Mutations in a minibinder against a bacterial cupin domain-containing protein

Target, a cupin domain-containing protein: MTASDKSGAIVTPDTAKVLHAFGEEVTIHLDGDRTAGTLTMWTEITPPGGGPPPHYHLNEDETFHVLEGRVSFLLDGKWREVGPGGAAFMPRGVIHTFKNVGDRPSRMLLTTTPSGFEKFFARCAAEFAKPGGPDMSRIIEIGVEHGIHFVQE

Starting binder: DKKKKKKKFKFFFIFLIILFLLIRVAFSKVISKSGKGKKIVFEFIMFLLEIMYDALKEASKDVDSDDDDYSELTNLQFKVILLRQKLKKYQKRQ

A model of the two together, with the target as the first chain:
Amino acid sequence: MTASDKSGAIVTPDTAKVLHAFGEEVTIHLDGDRTAGTLTMWTEITPPGGGPPPHYHLNEDETFHVLEGRVSFLLDGKWREVGPGGAAFMPRGVIHTFKNVGDRPSRMLLTTTPSGFEKFFARCAAEFAKPGGPDMSRIIEIGVEHGIHFVQE
Amino acid sequence: DKKKKKKKFKFFFIFLIILFLLIRVAFSKVISKSGKGKKIVFEFIMFLLEIMYDALKEASKDVDSDDDDYSELTNLQFKVILLRQKLKKYQKRQ
Repeated sequence: MTASDKSGAIVTPDTAKVLHAFGEEVTIHLDGDRTAGTLTMWTEITPPGGGPPPHYHLNEDETFHVLEGRVSFLLDGKWREVGPGGAAFMPRGVIHTFKNVGDRPSRMLLTTTPSGFEKFFARCAAEFAKPGGPDMSRIIEIGVEHGIHFVQE
Repeated sequence: DKKKKKKKFKFFFIFLIILFLLIRVAFSKVISKSGKGKKIVFEFIMFLLEIMYDALKEASKDVDSDDDDYSELTNLQFKVILLRQKLKKYQKRQ
């Protein structure tokens, strides 16, 4: 038998799934199916002033690597701006967010460990694609189902 | 005429941001006090938040998803819903 529960993957951007939600463009490079559930990796393009509300993950640790632009991260109640080459680690249970504080779109490479973010984001993208826009109460419910909790600033 | 619509939208959006901030201040003051008027103030705040959410949802129908205004509208919708949920939780604890 040659079937494997775990195998490597090499991907190119032309086969990547592109999702749109929260004014963000997310390109999924590696998902749970490709990584045997070990991680999700994506690129996130954020317009000026964009970024999610503060939130935390119950089930995933999250990494951020700034590729382009000026991004400010919220961690431990403090905002800190970084540029290209900057990185952030946001472990599960820790309230965080980011904001594009530049005047051009920002680009970041992100991961979660373990995987699962792509399923959450795809469900959000389906809501944002609805005529008349998303039901934000439903977005919050979807978040809870995936262990992602938005908090009031 | 497109520029005029954008300017009207920005003015309206700024008004909603200011109103939301005033509601947050009112809520924090009510939480820090006890008194008989508390329930009426909660119900009025909940009513205002519902009107704001409906207005924001209607406004988002006219904004392209790649426009800077779209992400600002989305974030304010989040803040309104989250505050409404916080008020409901606080009311249940009382």

All structures and binding outcomes described here were predicted by computer, and none was measured in an experiment.

1. The first variant made I81H in helix 3 of the binder, where the isoleucine rested against I140 on a target helix. Computed binding hardly moved, and the starting design remained the current lead. The histidine lay against target M136 and S137 and hydrogen-bonded to the serine. Other contacts appeared elsewhere, while binder Y53 and N75 lost hydrogen bonds to the target backbone, so gains and losses probably cancelled.

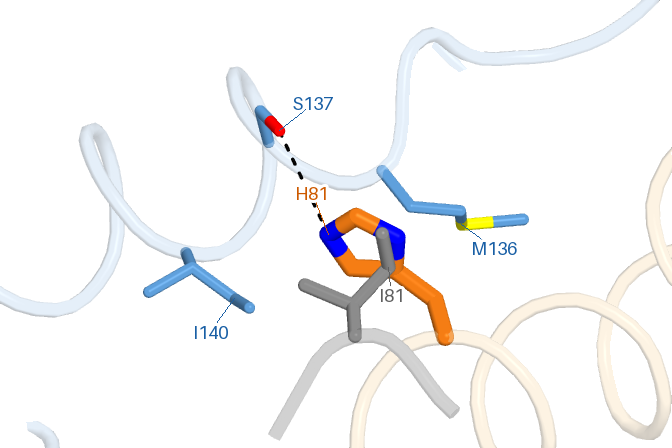
I81H beside target M136, S137 and I140, with the old side chain in gray, the new one in orange and target residues in blue. These views use one predicted model apiece and draw its polar contacts as dashes; a bond that most other predictions lack is treated as absent in the text.

2. Y53M+K61I+Q77I+L82W changed helices 2 and 3 together. Binder Y53 and Q77 had touched target M136, the tyrosine also bonding to its backbone, while K61 met target G132 and L82 sat against target I140, F150 and Q152. The calculation disfavored this variant, and it was dropped. The binder could not be placed reliably. Tryptophan may have been too bulky for the leucine's site, but no single mutation could be blamed.

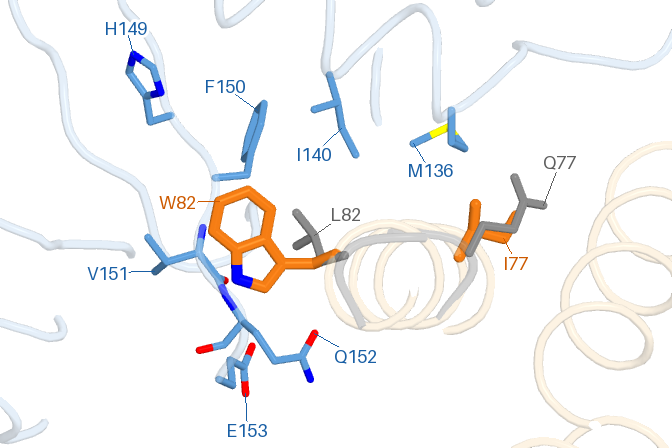
L82W and Q77I superimposed on the earlier pose, near target M136, I140, F150 and Q152.

3. F78H replaced a helix 3 phenylalanine that nestled among target F22, P53, M136, I139, I140 and F150. The mutation was predicted to be harmful and was not kept. No dependable pose emerged, but the old neighbors were all nonpolar, and a polar imidazole would presumably shed water there with little in return.

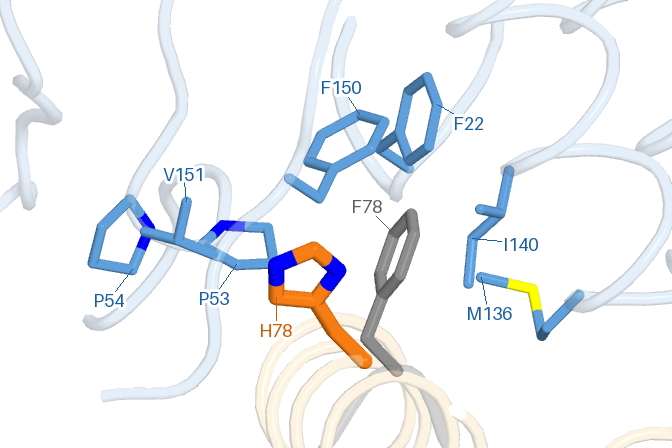
F78H overlaid on the earlier pose, among target F22, P53, M136, I140 and F150.

4. K79W put an indole on helix 3 where the lysine had only grazed the target's terminal residues, Q152 and E153. Computed binding stayed about level, and the current lead was unchanged. The variant's placement was uncertain, so the tryptophan's contacts could not be read. The lysine probably had little to lose.

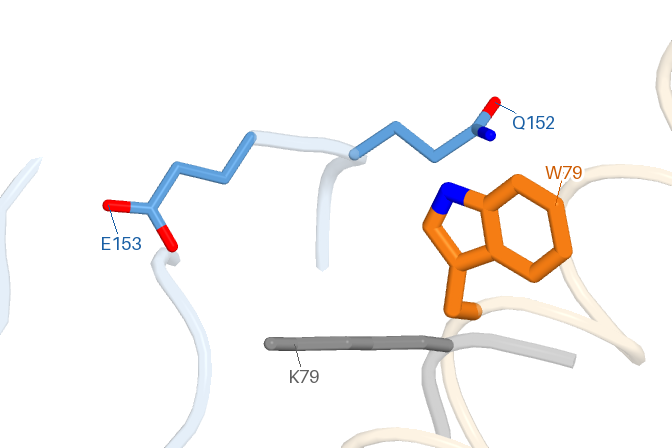
K79W next to target Q152 and E153.

5. K79R exchanged the same lysine, with its faint contact to target Q152 and E153, for arginine. The modelled interface improved, making this variant the current lead. R79 formed a salt bridge with target E153. The charge was the same as before, so the gain likely came from the longer reach and broader hydrogen-bonding group of arginine.

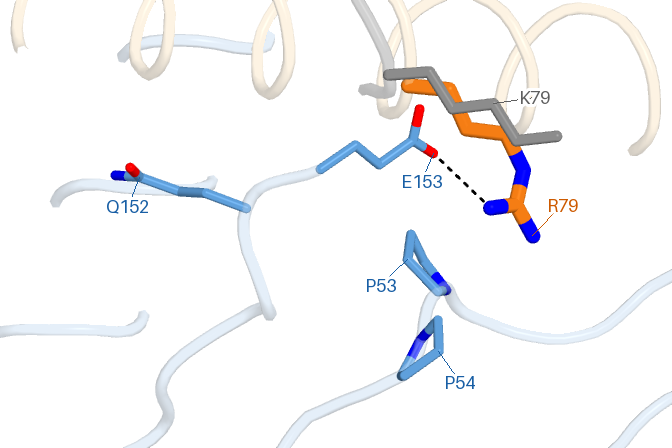
K79R with target P53, P54, Q152 and E153.

6. Y70M+S71Y altered two neighbors early in helix 3. Y70 had leaned on target F128, and S71 had touched target P47 and hydrogen-bonded to the backbone of target F22. The pair was predicted to be harmless but no advance, and was left behind. M70 only brushed target G133 and P134, whereas Y71 spread over target F22, G23 and G50 and bonded to the backbone of G51. Binder N75 lost its own bond to that glycine, among other shifts. One aromatic contact seems to have been traded for another.

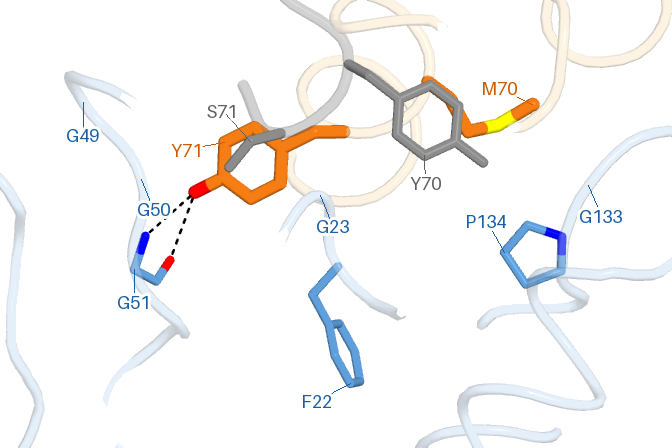
S71Y and Y70M with target F22, G23, G50, G51, G133 and P134.

7. S71A removed the hydroxyl from that serine, which in the current lead still bonded to the backbone of target F22 and touched target P47. Computed binding went up, and the mutation was carried forward. The alanine kept the proline contact, and binder E72 settled against target G49, although binder L82 lost touch with target Q152. The hydrogen bond was apparently dispensable. Alanine's methyl suits a proline ring, and its preference for helices may also have helped.

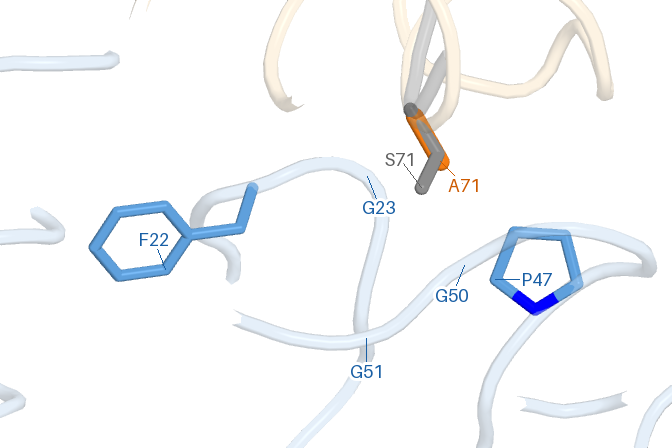
S71A near target F22, G23, P47, G50 and G51.

8. In E72D+L83F, the glutamate lying against target G49 was shortened and the leucine against target Q152 enlarged, both on helix 3. The modelled interface deteriorated sharply, and the current lead stood. Neither new residue held a lasting contact. Binder R24 also lost its bond to the backbone of target E153, and binder Y70 and T74 came away from target G23 and F22, respectively. Changing two well-separated contacts may have disturbed the seating of the helix, though their shares could not be separated.

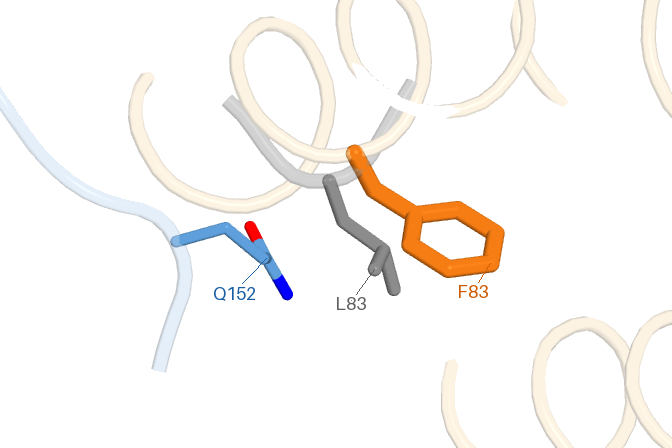
L83F beside target Q152.

9. Y53W+F78R changed the helix 2 tyrosine that touched and hydrogen-bonded to target M136, along with the phenylalanine in the nonpolar patch around target F22, I140 and F150. This variant was strongly disfavored by the calculation and was discarded. It gave no trustworthy pose. Burying a charge in that patch was the likeliest cause, in keeping with F78H, although the tryptophan may have contributed.

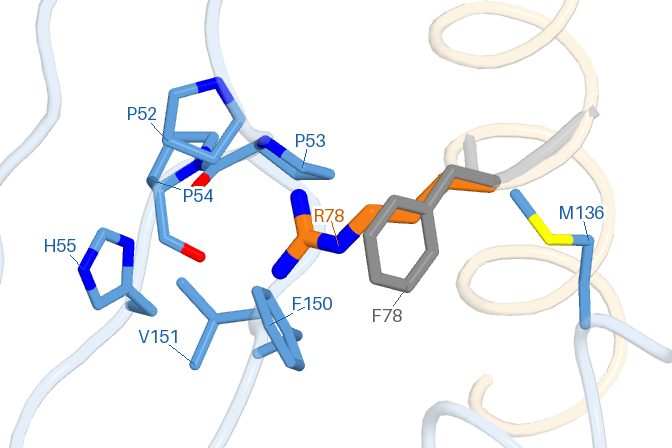
F78R placed on the earlier pose, near target P53, M136 and F150.

10. R79M+L82K removed one positive charge from helix 3 and introduced another a turn later. In the current lead, R79 by now only skimmed target Q152, while L82 lay against target P53, I140 and F150. Computed binding went down, so neither mutation was retained. The binder took a different pose in which neither residue engaged the target consistently. A lysine facing that hydrophobic surface plausibly drove the move, but the loss of arginine was not tested alone here.

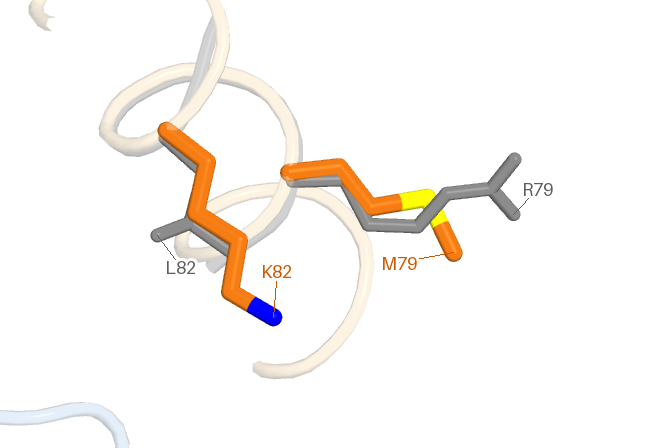
L82K and R79M, with the old binder superimposed on the new pose and no target residue near enough to draw.

11. D68S+E72Q neutralized two acidic residues early in helix 3, which touched target loop residues P48 and G49, respectively. The pair was expected to help and became part of the current lead. S68 and Q72 kept the same partners, so the contacts did not explain the gain. Neutral side chains may simply have been cheaper to hold against an uncharged proline and glycine loop.

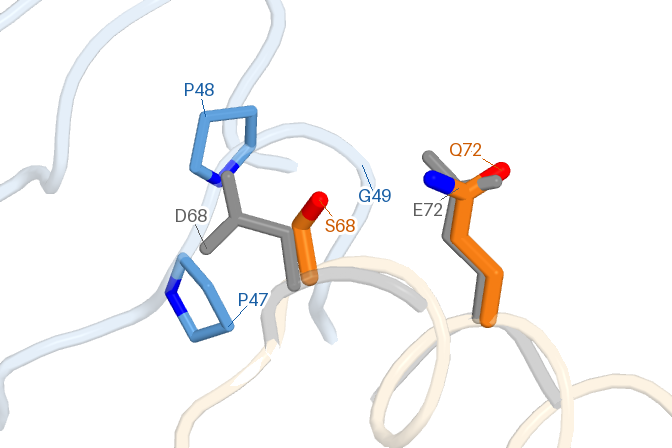
E72Q and D68S along target P47, P48 and G49.

12. L82I moved the branch point of the side chain that met target P53, I140 and F150. The calculation was indifferent, and leucine stayed. The isoleucine retained target P53 and F150 and exchanged I140 for V151 and Q152, suggesting that either aliphatic shape could serve at this size.

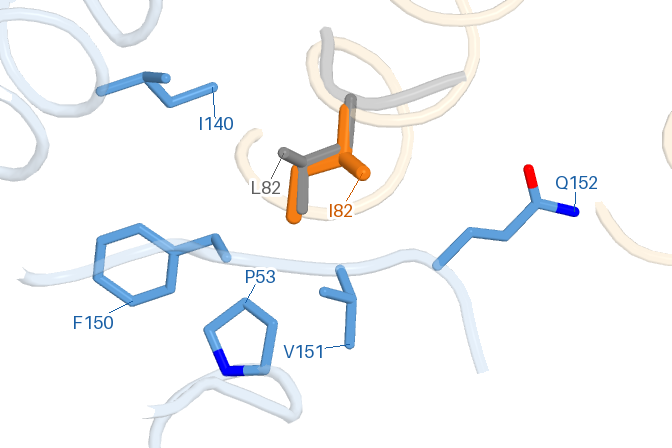
L82I among target P53, I140, F150, V151 and Q152.

13. R24K altered the helix 1 arginine that hydrogen-bonded to the backbone of target E153. Predicted binding was essentially unchanged, and the current lead was kept. The lysine lost the bond and made only glancing contact with target Q152 and E153. That bond, at a probably mobile chain end, seems to have been worth little.

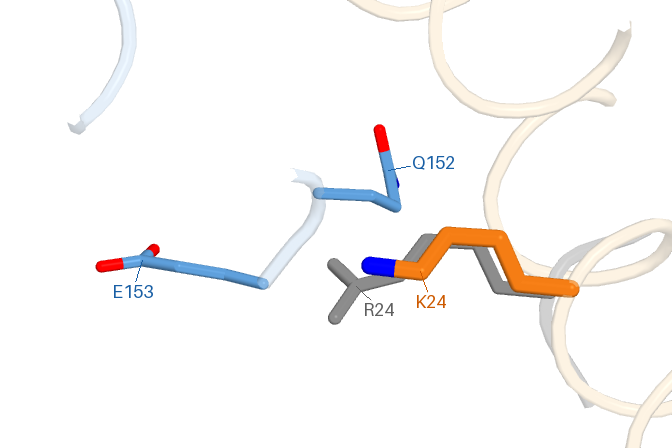
R24K near target Q152 and E153.

14. Q72Y+T74Q enlarged two helix 3 residues, the glutamine on target G49 and the threonine among target F22, F128 and M136. The combination was expected to hurt and was set aside. Both new residues kept the old partners, but binder A71 lost target P47 and binder L82 lost target P53. The extra bulk may have propped the helix away, and a long polar glutamine would be a doubtful match for those nonpolar neighbors.

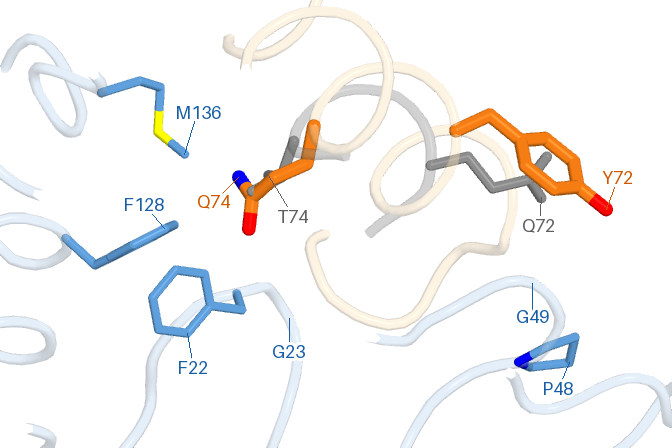
T74Q and Q72Y with target F22, G49, F128 and M136.

15. S32K added a charge on helix 1, where the serine had no persistent contact with the target. It was predicted to be neutral and was not adopted. The lysine found no partner either, as would be expected for a position outside the interface.

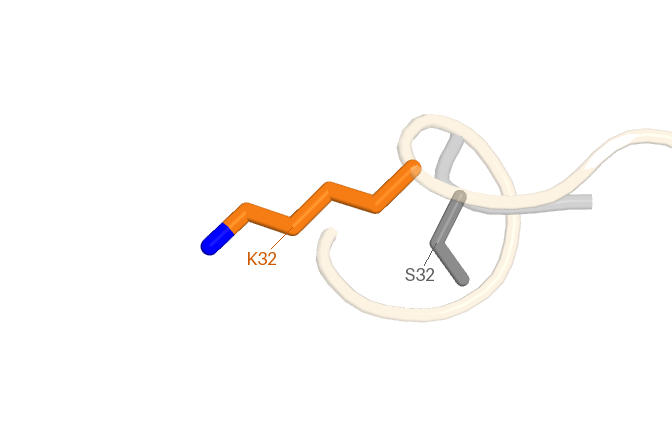
S32K, with no target residue close enough to be shown.

16. T74V+F78L changed the threonine against target F22, F128 and M136 and the phenylalanine then against target F22, P53, I139, I140 and F150. The calculation favored this variant, which took over as the current lead. V74 kept the threonine's partners, L78 met target P53, M136, I140 and F150, and binder R79 gained contact with target P53. Valine replaced a hydroxyl with a methyl at nearly the same size, which likely suited its nonpolar surroundings. The credit could not be divided, but position 78 evidently did not need an aromatic ring.

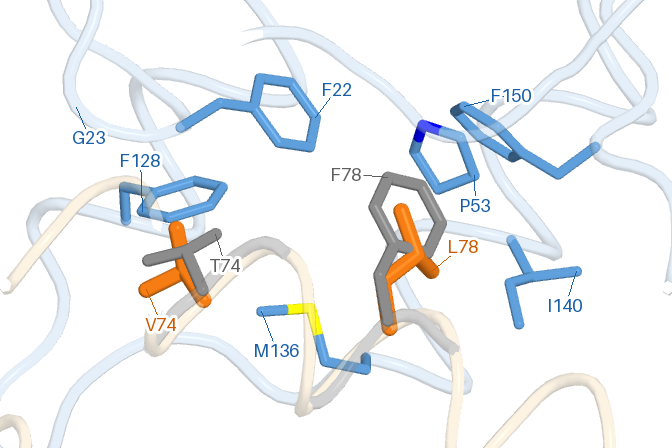
F78L and T74V among target F22, P53, F128, M136, I140 and F150.

17. Y70V+N75Y removed the tyrosine lying on target G23 and F128 and put another in place of the asparagine that bonded to the backbone of target G51. Computed binding fell steeply, and the variant was rejected. V70 kept only target G23. Y75 touched target F22 and the loop from G50 to P53 and hydrogen-bonded to target E24, so a longer roster of contacts did not mean a better design. Losing target F128 and the backbone bond, or crowding the loop with a large ring, may have outweighed them.

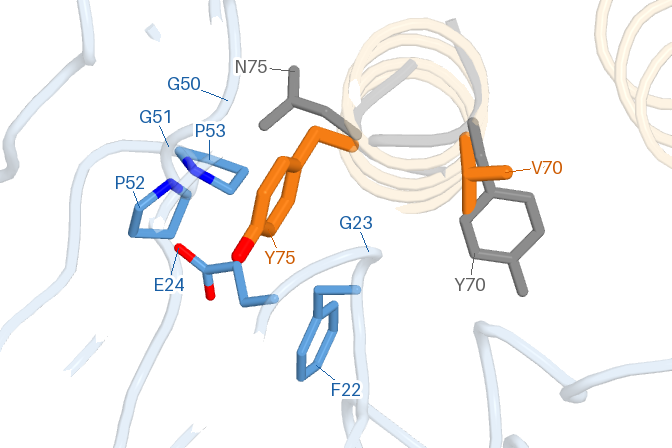
N75Y and Y70V with target F22, G23, E24 and G50 to P53.

18. D67P+Q77H+I81L+K86H ranged along helix 3. D67 had no stable partner, Q77 touched target M136, I81 touched target M136 and I140, and K86 lay against target Q152. The set was predicted to be helpful and was carried forward. P67 met target P47, L81 added target S137, and both histidines kept their predecessors' partners. Binder S68 and N75 gained bonds to the backbone of target P48 and P52, respectively, while on helix 2, Y53 lost target M136 and K57 lost its bond to target P134. Helix 3 may have seated more closely, perhaps aided by a proline at its start, but no mutation was isolated.

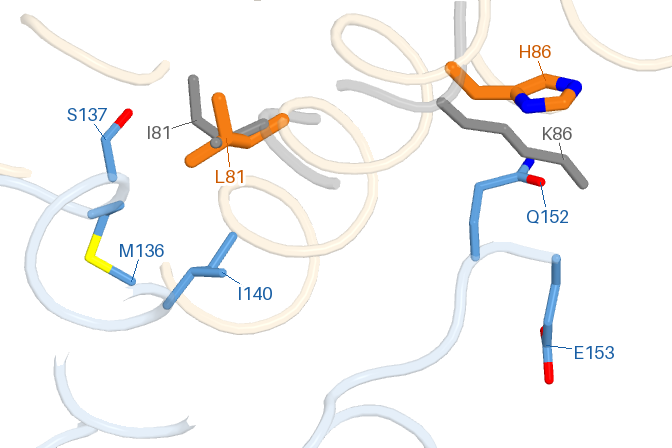
I81L and K86H with target M136, S137, I140, Q152 and E153.

Variant 18 was the best design overall, with computed binding far better than that of the start. It carried D67P+S68 in place of the two original aspartates, together with S71A+E72Q+T74V+Q77H+F78L+K79R+I81L+K86H, all on helix 3.

Final binder: DKKKKKKKFKFFFIFLIILFLLIRVAFSKVISKSGKGKKIVFEFIMFLLEIMYDALKEASKDVDSDPSDYAQLVNLHLRVLLLRQHLKKYQKRQ

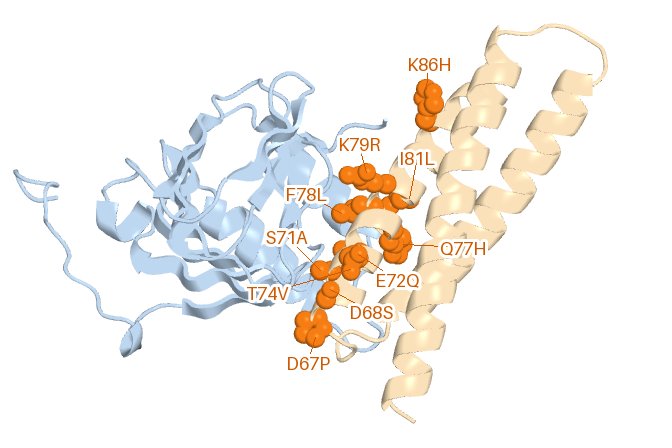
The whole final complex, with the target in pale blue, the binder in pale orange and side chains that differ from the start as orange spheres.

Against this target, the predictions favor one helix presenting a hydrophobic face to the patch formed by target F22, P53, F128, M136, I140 and F150. Binder positions 74, 78, 81 and 82 carry that face, and moderate aliphatic side chains suit it, with valine at 74 and leucine at the others. Tyrosine at 70 covers target F128. Along the target loop from P47 to P53, the predictions favor uncharged, mostly compact binder residues: proline at 67, serine at 68, alanine at 71, glutamine at 72, and asparagine at 75 to bond with the backbone. Arginine is preferred to lysine at 79, although its salt bridge did not persist, and the changes at 24 and 32 on helix 1 mattered little.

The clearest thing to avoid is a polar residue at binder position 78. The other warnings come from combined mutations and are less certain: a charge at 78 or 82, extra bulk at 72, 74, 75, 82 or 83, aspartate at 72, and a side chain as short as valine at 70.